# A nanobody against a bacterial DUF2493 domain-containing protein

The nanobody covers a helical face of this DUF2493 domain-containing protein, an adjacent strand and the C-terminal tail. That surface combines exposed leucines, acidic side chains and backbone groups available for hydrogen bonding.

Target sequence: MLINLRSQMKIIVCGSQNYQNQSLLTNALREYTRRHKVSTIVIGTEPGAETMTAEWAMQNGVRLSIIPTDRKVPREHAVIERNKRLIATHHDAKAVLHFVGSEGSEDLCLRALGSNMVVDDVVGAVR

Starting nanobody: EVQLVESGGGLVQPGGSLTLSCAASGFTVRLNTNAWYRQAPGKKRELVAGIKKRGRTWYMDSVKGRFTISRDNAKNSVYLQMNSLRAEDTAVYYCATLRKTRTSGTRYKLYLLWGQGTLVTVSS

Residues are numbered sequentially along each chain, without an antibody numbering scheme. All structures and binding effects here are computed predictions, not laboratory measurements. Each variant is compared with the working design, initially the starting nanobody, and its substitutions are kept only if predicted affinity rises.

## The helical face and neighboring strand

What does R56->Y/L110->F do to the nanobody?

Predicted affinity is lower. In CDR2, tyrosine still meets target E103 but cannot replace arginine's salt bridge. In CDR3, phenylalanine keeps the backbone bond to target V119 and additionally reaches target H98. Lost charge pairing or added bulk could be responsible.

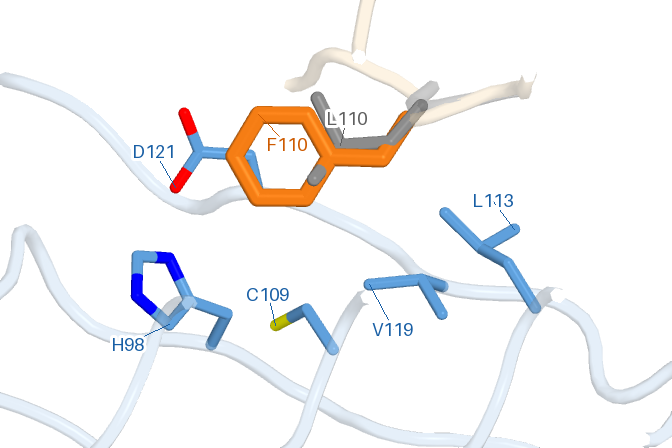
Binder L110->F (old side chain gray, new orange) among target H98, C109, V119 and D121 (blue). In every panel, a dashed line is a polar contact in that particular model; only those that persist from model to model count as bonds in the text.

How does Y108->I/K109->S, in CDR3, fare?

Predicted affinity is about the same. Isoleucine preserves the backbone bond to target D121 and the contact with target V123. Serine replaces lysine's salt bridge to target D120 with a hydrogen bond, suggesting that this charge is dispensable.

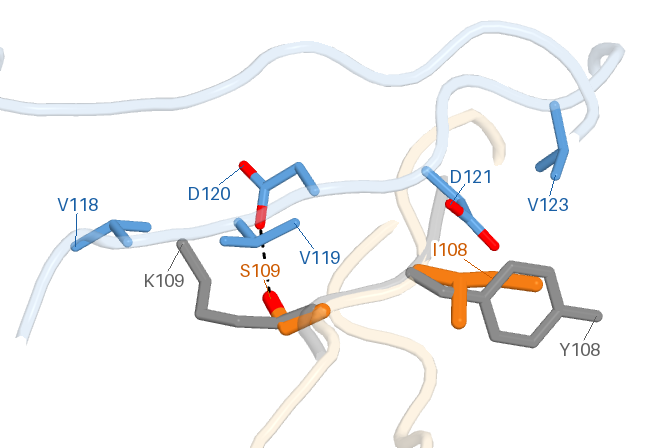
Binder Y108->I/K109->S beside target D120, D121 and V123.

What follows from T33->V/L98->I, in CDR1 and CDR3?

There is little change in predicted affinity. Valine, like threonine, only grazes the target helix, while isoleucine reaches target L113 as well as L110. Binder K52 loses its salt bridge to target E106, possibly offsetting the added nonpolar contact.

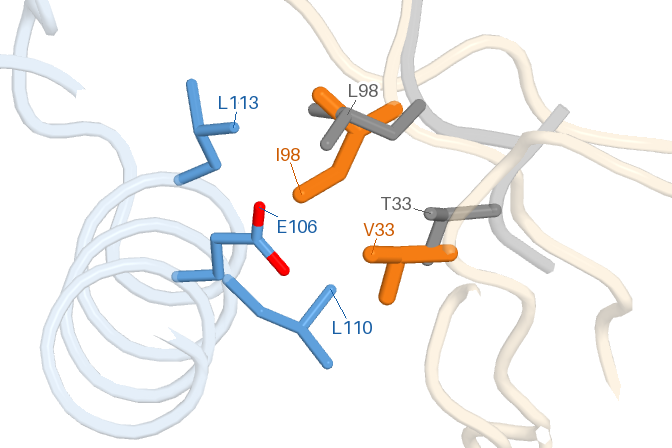
Binder T33->V/L98->I near target E106, L110 and L113.

## CDR2 and the helices

What happens with T28->A/K52->S?

Predicted affinity holds roughly steady. Binder position 28, in CDR1, has no lasting target contact either way. Serine at 52 gives up the salt bridge to target E106 but hydrogen-bonds to target E103, so a small polar group appears acceptable at this acidic patch.

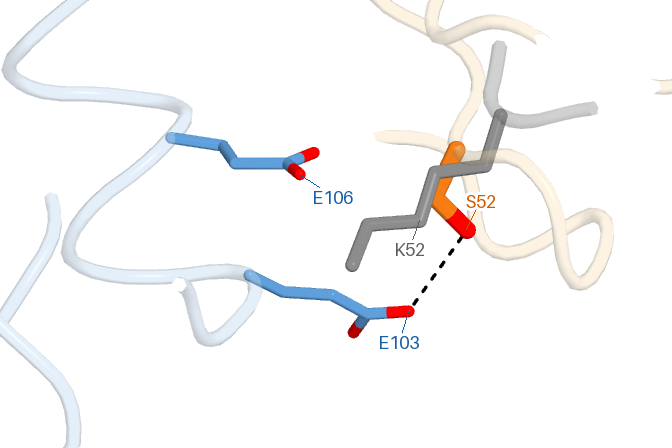
Binder K52->S with target E103 and E106.

How does W58->I/Y111->T compare?

The variant has similar predicted affinity. Binder position 58 trades contact with target L110 for target D107, while position 111, in CDR3, remains at the fringe near target L113. Neither aromatic ring seems essential.

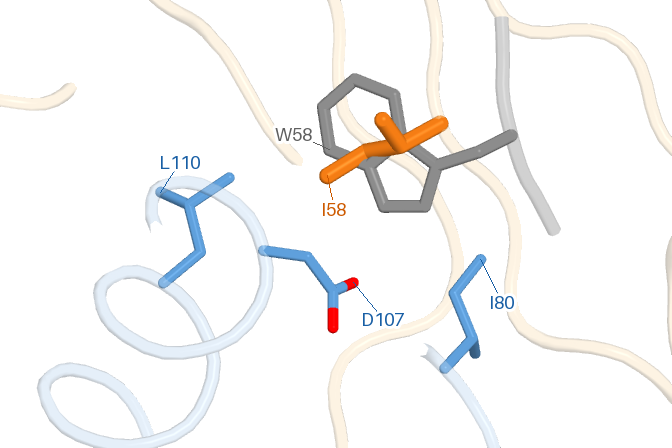
Binder W58->I near target I80, D107 and L110.

What is the effect of W58->P/L98->Y/T106->I?

Together they lower predicted affinity. Proline meets target I80 instead of L110, tyrosine adds target L113, and isoleucine adds target L24 while retaining the backbone bond to target V123. Binder R56 and K109 lose their salt bridges to target E103 and D120. Proline may distort CDR2, but no substitution is isolated.

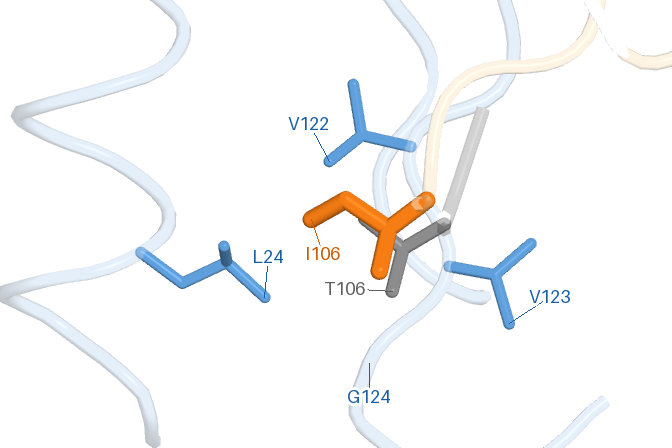
Binder T106->I beside target L24, V123 and G124.

## CDR3 along the strand

Where does R107->Y/K109->V leave the design?

Its predicted affinity is lower. Arginine lay against target V122; tyrosine also reaches target A28, Y32, L97 and D120. Valine loses lysine's salt bridge and only brushes the strand. Serine was tolerated at 109, so lost charge alone is an unlikely cause, and the contacts offer no clear explanation.

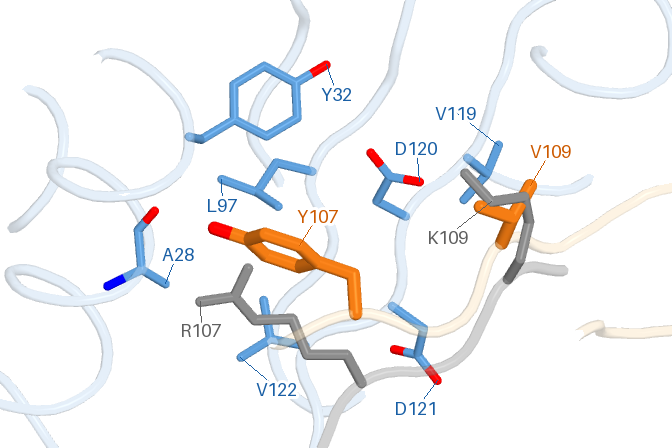
Binder R107->Y/K109->V among target A28, Y32, L97, D120 and V122.

What comes of W58->N/R107->T?

Predicted affinity is higher, and this variant becomes the working design. Asparagine gives up tryptophan's contact with target L110, and threonine lies against target D120 instead of V122. Binder T106 gains a backbone bond to target G124. Threonine suits extended backbones and may help the strands pair, although either substitution could contribute.

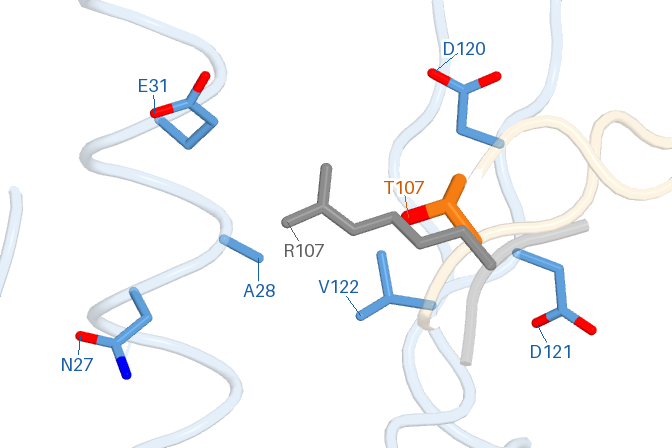
Binder R107->T near target D120, D121 and V122.

How does the design respond to T106->V/L112->F?

Predicted affinity is far lower. Valine keeps the backbone bond to target V123 but loses the one to G124. Phenylalanine spreads from target L113 onto L110 and G114. Shorter strand pairing, crowding at the helix, or both may be responsible.

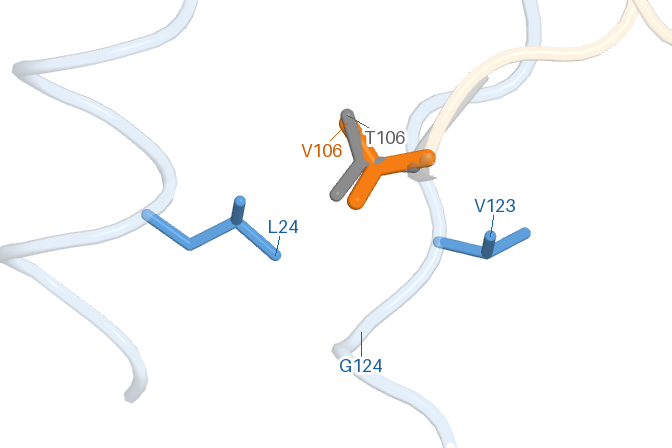
Binder T106->V with target L24, V123 and G124.

What about Y108->T/Y111->W?

This pair leaves predicted affinity essentially unchanged. Threonine loses tyrosine's contact with target V123 but keeps the backbone bond to target D121, and tryptophan still only skims target L113. In this working design, the backbone at 108 seems to matter more than the ring.

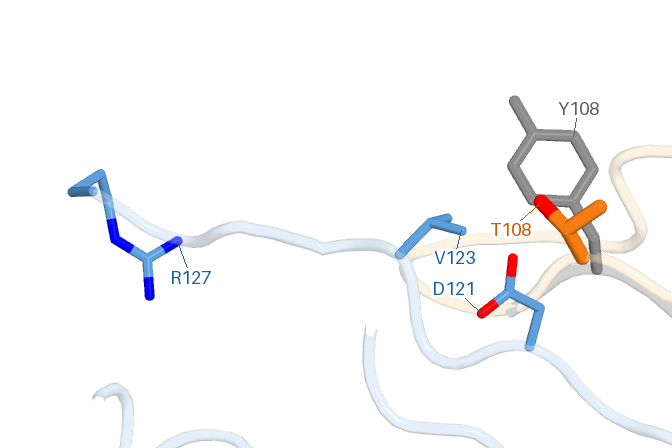
Binder Y108->T beside target D121, V123 and R127.

## The CDR3 tip and the target's tail

What does R102->P/G105->P change?

It raises predicted affinity, and both prolines join the working design. These positions previously only grazed the tail. Now P102 rests against target V126, and P105 accepts a backbone hydrogen bond from it. Binder Y108 also reaches target V126 and bonds to the backbone of target R127. Proline's rigidity may shape the loop for these contacts, outweighing the salt bridges lost by binder K52 and K109.

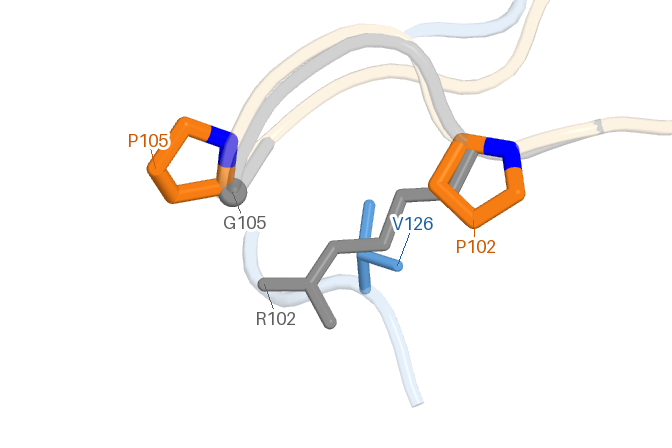
Binder R102->P/G105->P around target V126.

How does P102->L/T107->W turn out?

Predicted affinity stays about level. Tryptophan extends beyond target D120 into a patch including target A28, Y32, L97 and F99. Leucine loses proline's contact with target V126, and backbone bonds to target G124 and V126 disappear. The gains and losses may cancel.

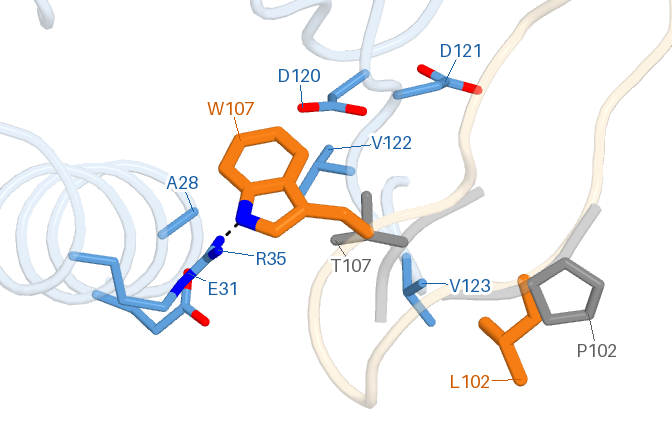
Binder P102->L/T107->W near target A28, E31, D120 and V123.

## Across the helix and tail

What results from T33->I/L98->Y/Y108->L?

Predicted affinity drops steeply. Binder position 33 still touches target L110, while Y98 makes fuller contact with target L110 and L113. Leucine at 108 loses the hydrogen bond to target R127. That loss may matter, as may tyrosine's bulk at 98, shared with an earlier variant of lower predicted affinity.

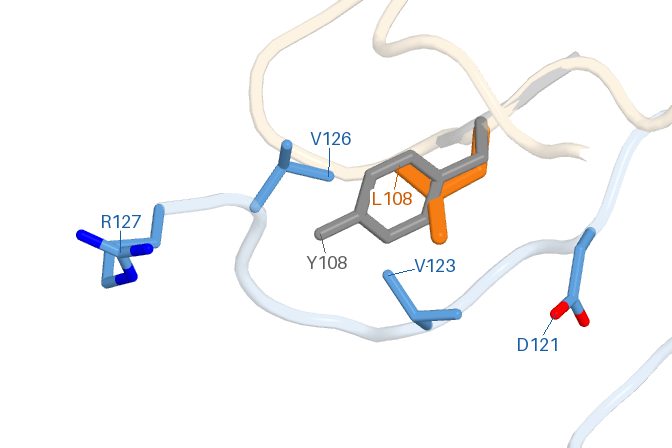
Binder Y108->L with target D121, V123, V126 and R127.

Where does K52->S/L98->M/K109->S lead?

Predicted affinity is higher, so the working design takes all three. Where leucine only grazed the helix, flexible methionine settles against target E106, C109, L110 and L113. Binder S52 hydrogen-bonds to target E103, binder K53 forms a salt bridge with target E106, and position 109 stays peripheral. Both serines appeared in earlier neutral variants, which points toward methionine without isolating it.

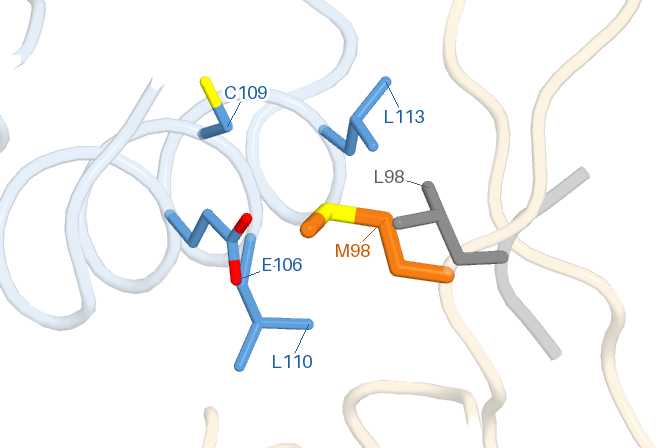
Binder L98->M among target E106, C109, L110 and L113.

What does R54->K/Y108->V do?

The result is lower predicted affinity. Lysine in CDR2 keeps arginine's contact with target E103. Valine retains the backbone bond to target D121 but loses touch with target V126 and R127. This suggests that tyrosine at 108 matters once the tail is engaged, although lysine may contribute to the decline.

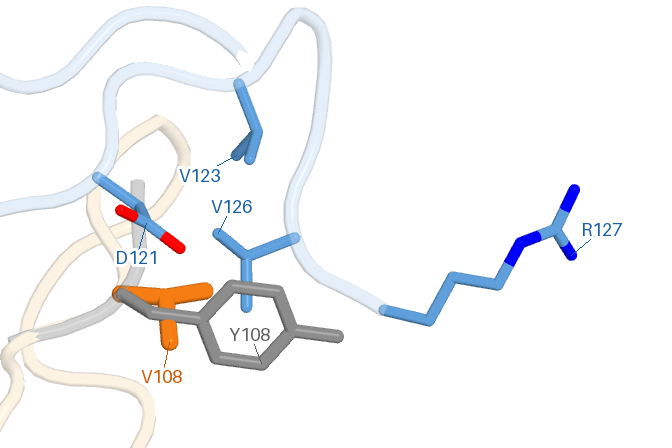
Binder Y108->V beside target D121, V123, V126 and R127.

## The whole interface

The best design carries K52->S/W58->N/L98->M/R102->P/G105->P/R107->T/K109->S, and its predicted affinity is far higher than the starting nanobody's.

Final sequence: EVQLVESGGGLVQPGGSLTLSCAASGFTVRLNTNAWYRQAPGKKRELVAGISKRGRTNYMDSVKGRFTISRDNAKNSVYLQMNSLRAEDTAVYYCATMRKTPTSPTTYSLYLLWGQGTLVTVSS

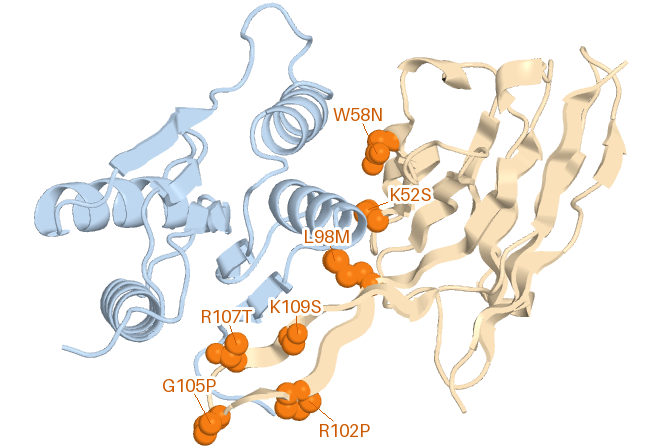
The final complex, with the target pale blue, the binder pale orange and side chains that differ from the start as orange spheres.

Along the strand and tail, the predictions favor backbone pairing: binder L110, Y108, T106 and P105 bond to the target between V119 and V126. They also favor prolines together at binder 102 and 105, with tyrosine at 108 reaching the tail.

On the helix, the nonpolar patch around target L110 and L113 suits binder M98, supported by L47 and L112. Acidic target E103 and E106 suit polar or basic partners, here binder S52, K53 and R56. Small polar side chains suffice at binder 58, 107 and 109.

The predictions argue against tyrosine at binder 56 or 98, phenylalanine at 110 or 112, valine or isoleucine at 106, and aliphatic replacements for Y108 once the tail is engaged. Large aromatics at binder 107 add contacts without a net predicted gain. Each of these cautions rests on substitutions made in combination.